Shaping a minibinder to fit a DUF3024 protein

A proline, flanked by a tryptophan and a histidine in a loop, marks this site on the DUF3024 domain-containing protein of Thiogranum longum. The binder is an 84-residue miniprotein that lays two helices across that loop and its surroundings.

Target sequence: MNVSNLALQRAKRQLESFCVERSCPGDTLTCLLENDSLLLANNEQALVRLQLDGARWRIFWRRDKGQWEPWPHLPVCDDMQQVIEQLDQAPLHVHWSG

Starting binder: MSPAELRRLARLQRENQEIMEEFHRAIRERAANAGDEEEVARLDEEMERLREELAKYWAILAIFYRKERRERREEARRRRGGGQ

This is the structural model for those sequences.
């Protein structure tokens, strides 16, 4: 059994829980698994990509022209809990659409 | 939120965006000067300062956005449930 696949599935469930807790009328957060990455979207618009690199998570965010750039505050995290702490403090719906 | 709170939020959003733009410029300069060890070290220090500053703005902005989400949920509940 591939240990990284199980880690990805567990991390996906953690991120899904965050999406449920953070969503509200007008802002529906969803999570998609894409190969070895997790994609976070608001109202079906991709905002954040989380890439598992070895034992750590790299956080990328989507810029105005669709390019992915490293997360500005803490771009590499030790686990999904740390990722969620970063996302919970972020202005997920303000600077992404403008 | 009150008109005063909305004005403060807009100012914080603008200041956060300015720091983000400075951060992205530093990333590009670092890449352009990758062979200059002194310049890379200076830019890494500048980027760390900008990250610390961003953390302060994001913490304050999160307070406003959590309040906004609570208000949206309360309004939706009132419209759907009425007074039970």
């Amino acid at each position: 059994m591939n240990v990284s696949n199980l880690a990805l599935q567990r991390a996906k469930r953690q991120l899904e829980s965050f999406c449920v807790e953070r969503s509200c009328p007008g802002d529906t957060l969803t999570c998609l698994l894409e190969n070895d990455s997790l994609l976070l979207a608001n109202n079906e618009q991709a905002l954040v990509r989380l890439q598992l690199d070895g034992a750590r998570w790299r956080i990328f965010w989507r810029r105005d022209k669709g390019q992915w750039e490293p997360w500005p505050h803490l771009p590499v995290c030790d686990d999904m809990q740390q990722v969620i702490e970063q996302l919970d403090q972020a202005p997920l719906h303000v600077h992404w659409s403008g | 939120m009150s008109p005063a709170e909305l004005r403060r939020l807009a100012r914080l959003q603008r200041e956060n965006q300015e720091i983000m733009e400075e951060f992205h410029r530093a990333i590009r300069e670092r890449a352009a000067n990758a062979g200059d060890e002194e310049e890379v070290a200076r830019l890494d220090e500048e980027m760390e300062r900008l990250r610390e500053e961003l953390a302060k703005y994001w913490a304050i902005l999160a307070i406003f956005y959590r309040k906004e989400r609570r208000e949206r949920r309360e309004e939706a509940r009132r419209r759907r449930g009425g007074g039970q």

All structures and binding outcomes here are computed, and none has been tested by experiment. Each variant is built on the current lead, the best design so far, and compared with it.

At the outset, binder M20, F23, L54 and W58 gather around that proline, target P72. Farther along helix 2, the binder passes target P91 to V94, then presents a run of arginines to the target stretch from E21 to D27.

The first variant combines L9V/I27Y/Y65E. Binder L9 and I27, in helix 1, make no lasting contact with the target, while Y65, in helix 2, lies against target P91, H93 and V94. Computed binding goes up, and this becomes the current lead. V9 grazes target V94, and Y27 reaches target P70. E65 keeps the tyrosine's neighbours and adds a salt bridge to target R22, with hydrogen bonds to the backbone of L92 and H93 and the H93 side chain. A carboxylate suits these partners, but the gain cannot be assigned to any one replacement.

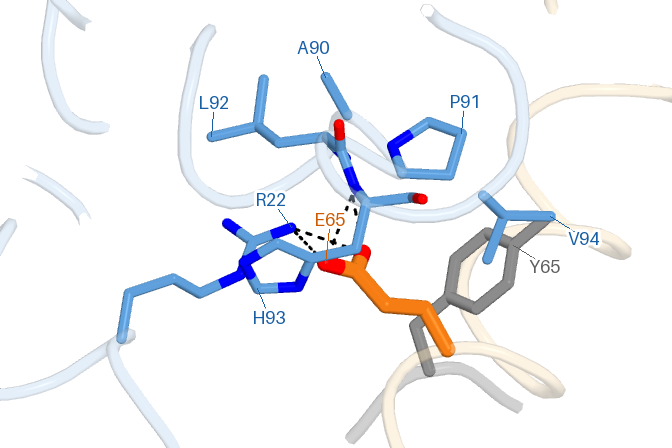
Y65E beside target R22 and P91 to V94, with the old side chain gray, the new one orange and target residues blue. Here and below, any dashes link polar atoms that lie close in one sampled model; only those that persist from model to model count as bonds in the text.

L61M changes a helix 2 leucine that rests on target P91. The replacement is expected to hurt, and the leucine stays. The variant has no reliably modelled placement on the target. Methionine is also hydrophobic, so leucine's compact, branched shape may be what fits here.

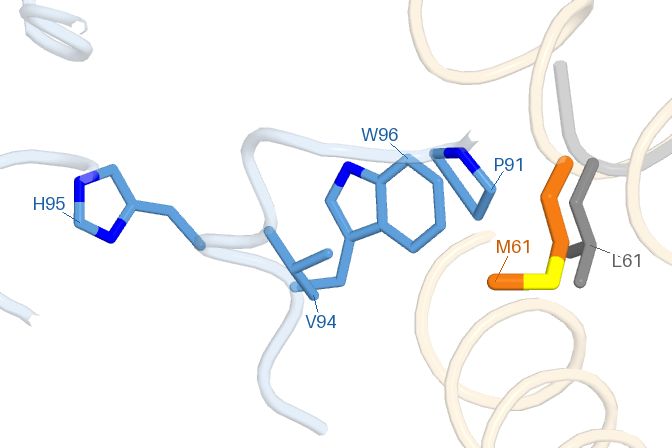
L61M with target P91, V94, H95 and W96.

Earlier in helix 2, binder R51 touches target P72 and hydrogen-bonds to its backbone. With R51V, computed binding goes down, so the variant is set aside. Its position on the target is uncertain, but valine is short and has no side-chain donor, which would leave it unable to make that bond.

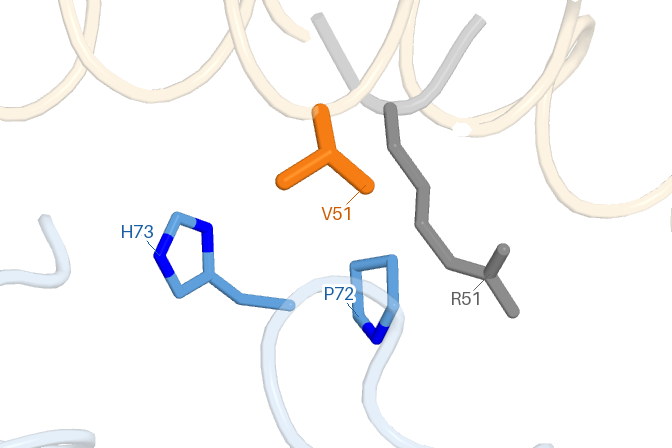
R51V near target P72 and H73.

F23N replaces a helix 1 phenylalanine that also leans on target P72. This is expected to hurt badly and is not kept. No dependable complex emerges. A proline ring offers a nonpolar surface, and a small polar amide is probably a poor cover for it.

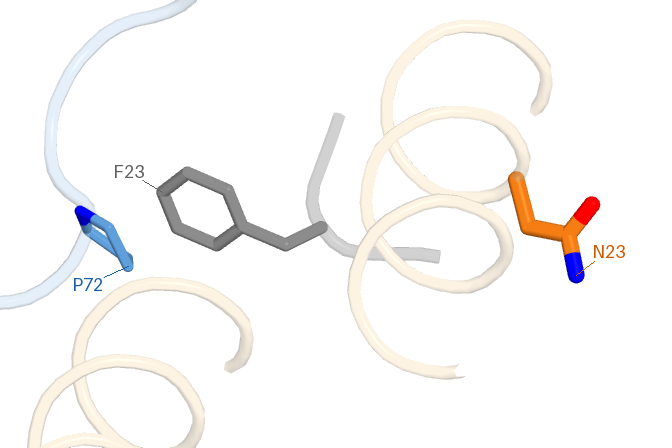
F23N beside target P72, with the variant overlaid on the earlier design's pose.

Binder E68, in helix 2, has no persistent partner on the target. E68R raises computed binding and joins the current lead. The arginine forms a salt bridge with target D27, so turning a negative charge positive near this aspartate is the likely benefit. Elsewhere, binder R72 settles against target C24 as binder R73 leaves it, and binder H24 loses a hydrogen bond to target E69.

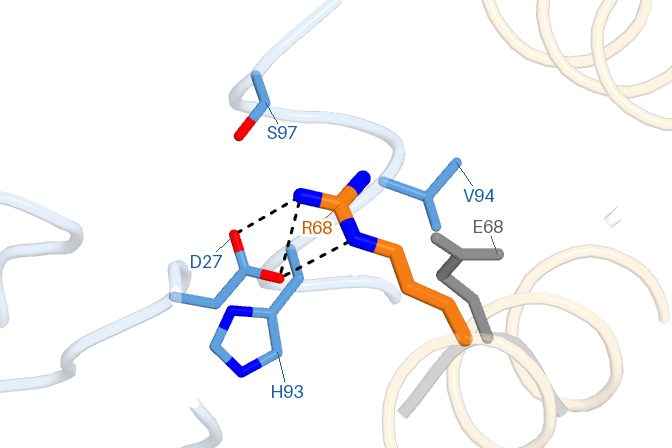
E68R with target D27, H93, V94 and S97.

Q13E alters a helix 1 glutamine that touches target V94 and hydrogen-bonds to its backbone. Computed binding falls, and Q13 is retained. The glutamate still touches V94 but loses the bond, plausibly because a carboxylate cannot donate to a backbone carbonyl as an amide can. The contacts that binder H24 and R73 had just lost return, without making up the difference.

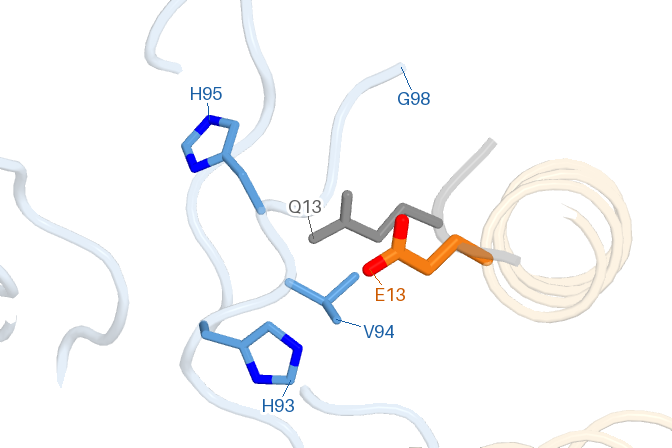
Q13E next to target H93, V94 and H95.

Binder R72, in helix 2, lies along target C24 and P25, hydrogen-bonds to the P25 backbone and forms a salt bridge with D27. R72Y sends computed binding sharply down and is discarded. The model cannot place this variant with confidence. Tyrosine offers surface for packing but no positive charge for the aspartate, and its rigid ring may fit the loop poorly.

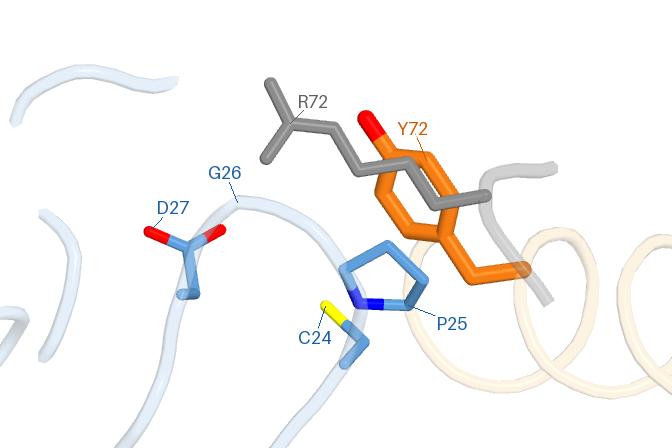
R72Y at the target loop from C24 to D27.

In helix 1, binder Q17 hydrogen-bonds to target R63 and D64. Q17D leaves computed binding about level, so the current lead stands. The aspartate loses those bonds and sits near the negative charge of target D64. Meanwhile binder E65 and R68 pick up target W96, and E65 gives up its contact with P91 and its bond to the L92 backbone. These shifts may cancel, or the glutamine's bonds may be worth little.

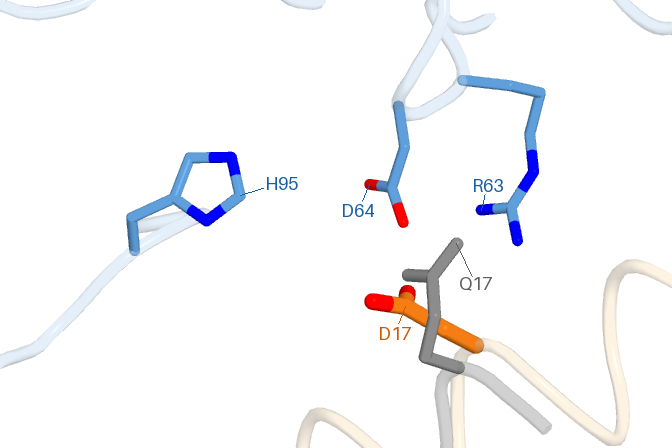
Q17D with target R63, D64 and H95.

R69W changes a helix 2 arginine that lies against target R22 and C24, despite sharing a positive charge with R22. Computed binding drops steeply, and the arginine remains. No trustworthy pose is available to show why. A bulky indole may not fit where a flexible chain does, so removing an apparent repulsion is no guarantee of a gain.

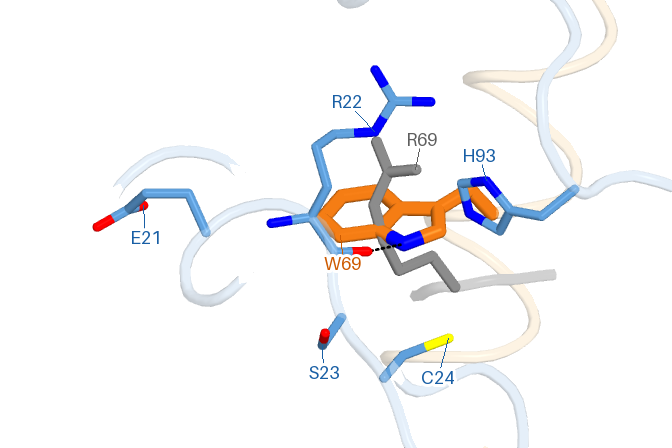
R69W among target E21, R22, S23, C24 and H93.

R72Q returns to the binder arginine that engages target C24, P25 and D27. It is expected to hurt severely and is dropped, with the binding arrangement left unresolved. Glutamine is flexible and can donate hydrogen bonds, but it is shorter and neutral. Together with the tyrosine result, this suggests that the position needs arginine's charge, its reach or both.

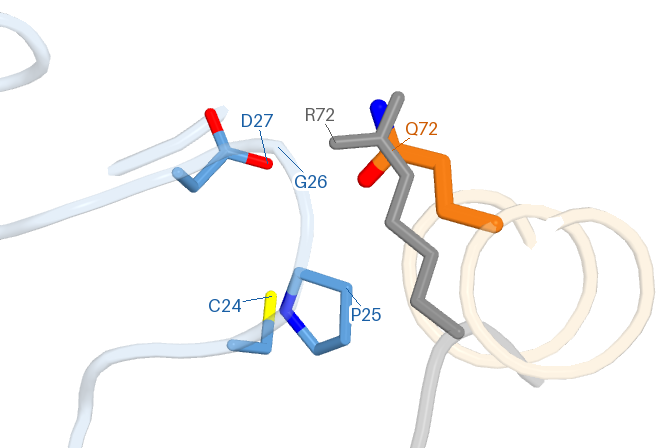
R72Q beside target C24, P25, G26 and D27.

Binder A55, in helix 2, only brushes target H73. Computed binding is essentially unchanged by A55K, which is not carried forward. The lysine makes fuller contact with H73, and binder R68 reaches target W96. The position seems to have room for a longer side chain but little to offer it.

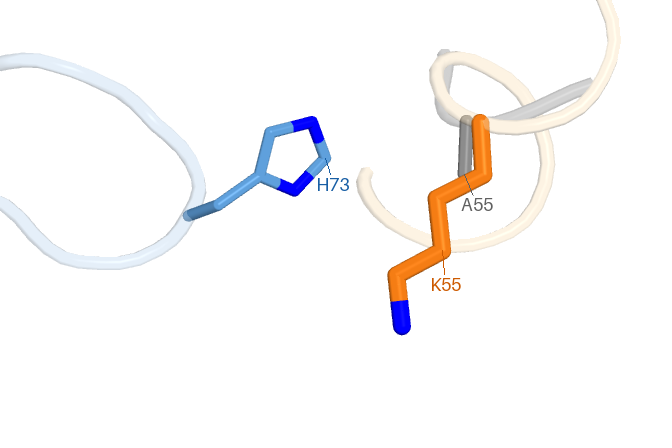
A55K next to target H73.

L61E puts a charge in place of the binder leucine that meets target P91. Computed binding goes down by a wide margin, and the leucine is again kept. The glutamate still touches P91, and binder M1, F64 and R68 gain contact with target W96, so the contacts alone do not explain the loss. Holding a carboxylate against a nonpolar ring is probably costly. Since methionine also fell short, both shape and hydrophobicity appear to count.

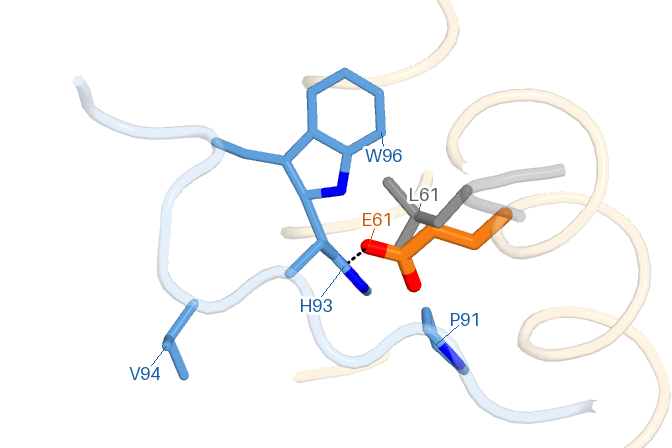
L61E with target P91, H93, V94 and W96.

In the current lead, H24 in helix 1 rests against target E69. H24N is expected to hurt and goes no further. The asparagine keeps that contact and even adds a hydrogen bond to the backbone of target P70. The loss has no obvious structural cause, though the new bond may not repay the cost of stripping water from an amide, and asparagine is a poor helix former.

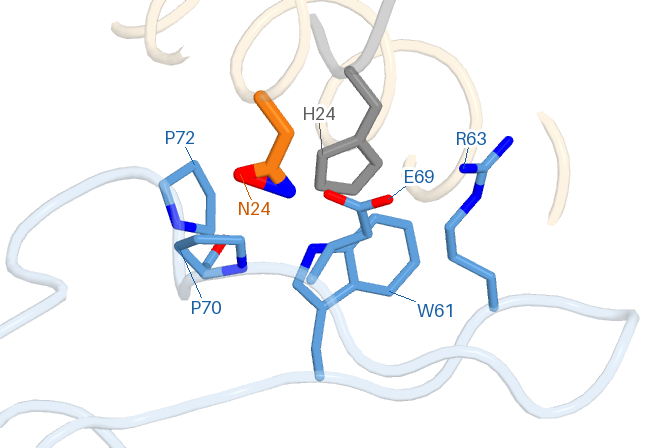
H24N with target W61, R63, E69, P70 and P72.

Binder M20, in helix 1, spans target W61, R63 and P72. M20I lowers computed binding, so the methionine stays. Isoleucine holds only W61, although binder H24 and R73 recover their contacts with target E69 and C24, respectively. Branching close to the backbone probably denies it the reach that lets methionine link the strand to the proline loop.

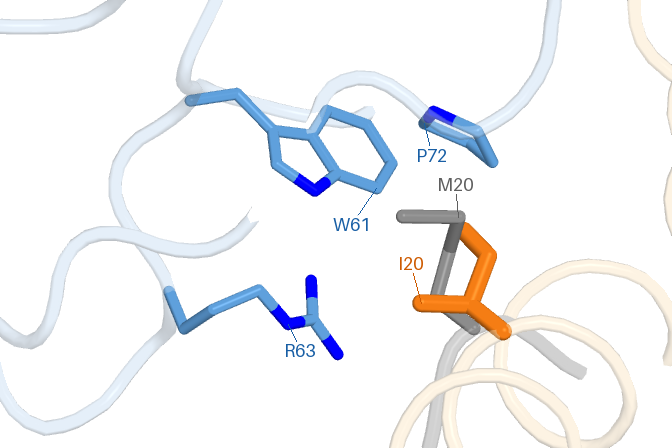
M20I facing target W61, R63 and P72.

E65M replaces the binder glutamate that pairs with target R22, touches P91, H93 and V94, and hydrogen-bonds to the backbone of L92 and H93. The result is a large fall in computed binding, and E65 is retained. The variant finds no convincing placement. Methionine could supply packing but neither the charge nor strong hydrogen bonds, which suggests that the polar interactions matter. It does not show how much of the first variant's gain came from Y65E.

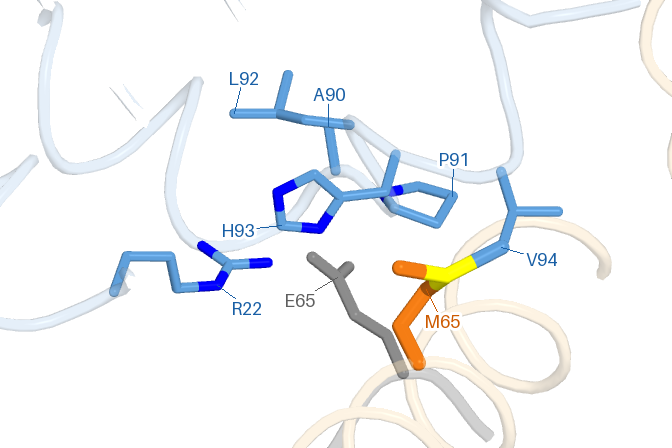
E65M with target R22 and A90 to V94.

H24A trims the binder histidine beside target E69 to a methyl group. Computed binding goes up strongly, and the variant becomes the current lead. The alanine touches target E69 and P70. Binder Q17 now reaches target W61, and binder E21 reaches target W61 and R63, while binder R69 loses contact with target R22. A small, helix-favoring residue may let helix 1 settle closer to the target strands, something the larger, polar histidine and asparagine would both hinder.

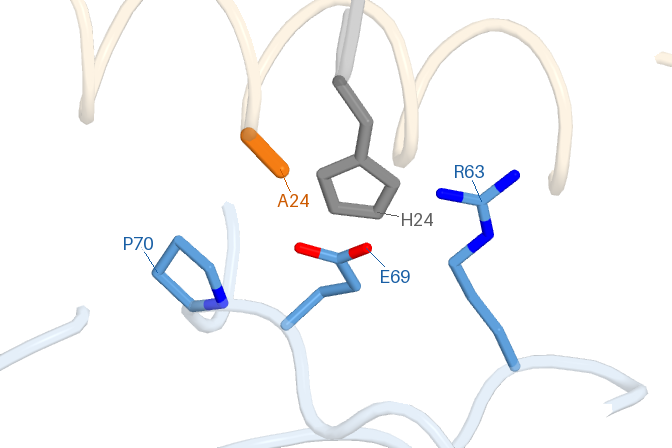
H24A near target R63, E69 and P70.

F23L swaps the binder's aromatic ring against target P72 for an aliphatic side chain. This is expected to help, and it enters the current lead. Leucine keeps the proline contact, and binder Y27 now touches P72 too, hydrogen-bonding to the backbone of target W71 and P72. Binder E21 loses target W61, and binder A24 loses target P70. Leucine probably preserves the nonpolar cover that asparagine lacked while leaving more room for the tyrosine.

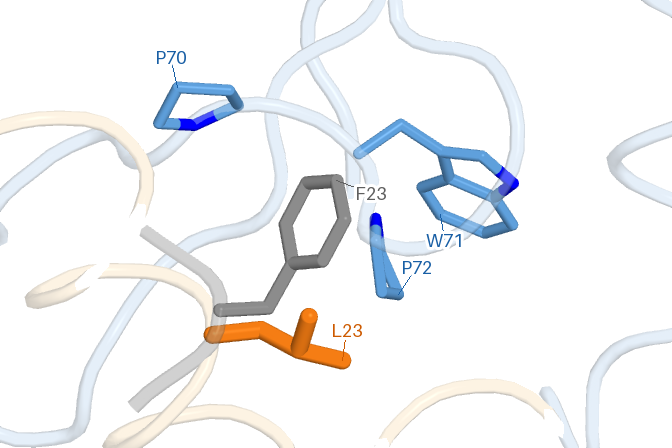
F23L beside target P70, W71 and P72.

The best design overall carries L9V/F23L/H24A/I27Y/Y65E/E68R, and its computed binding is far above that of the start, with a confidently predicted interface.

Final binder: MSPAELRRVARLQRENQEIMEELARAYRERAANAGDEEEVARLDEEMERLREELAKYWAILAIFERKRRRERREEARRRRGGGQ

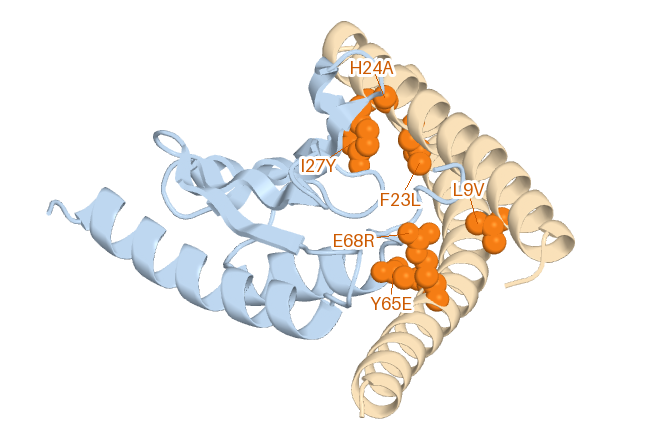
The whole final complex, with the target pale blue, the binder pale orange and the side chains that differ from the start as orange spheres.

The predictions favor a well-fitted nonpolar cover for the target's prolines. Around target P72, that means a long methionine at binder position 20 and leucine at 23, with a small alanine at 24 beside target E69. Against target P91, leucine at 61 beats both alternatives tried. Binder Y27, L54 and W58 complete this surface in the model, though none was varied alone.

Around that core, the predictions favor specific polar partners: binder E65 for target R22 and the L92 backbone, binder R68 and R72 for target D27, and binder R51 for the P72 backbone. Binder Q13 is preferred to glutamate beside target V94, and binder R69 to tryptophan beside target R22 and C24. Positions 17 and 55 tolerate the replacements tried. The changes to avoid, by these predictions, are polar side chains at 23 and 61, shorter branched ones at 20 and 51, histidine or asparagine at 24, and loss of the charge at 65 or 72.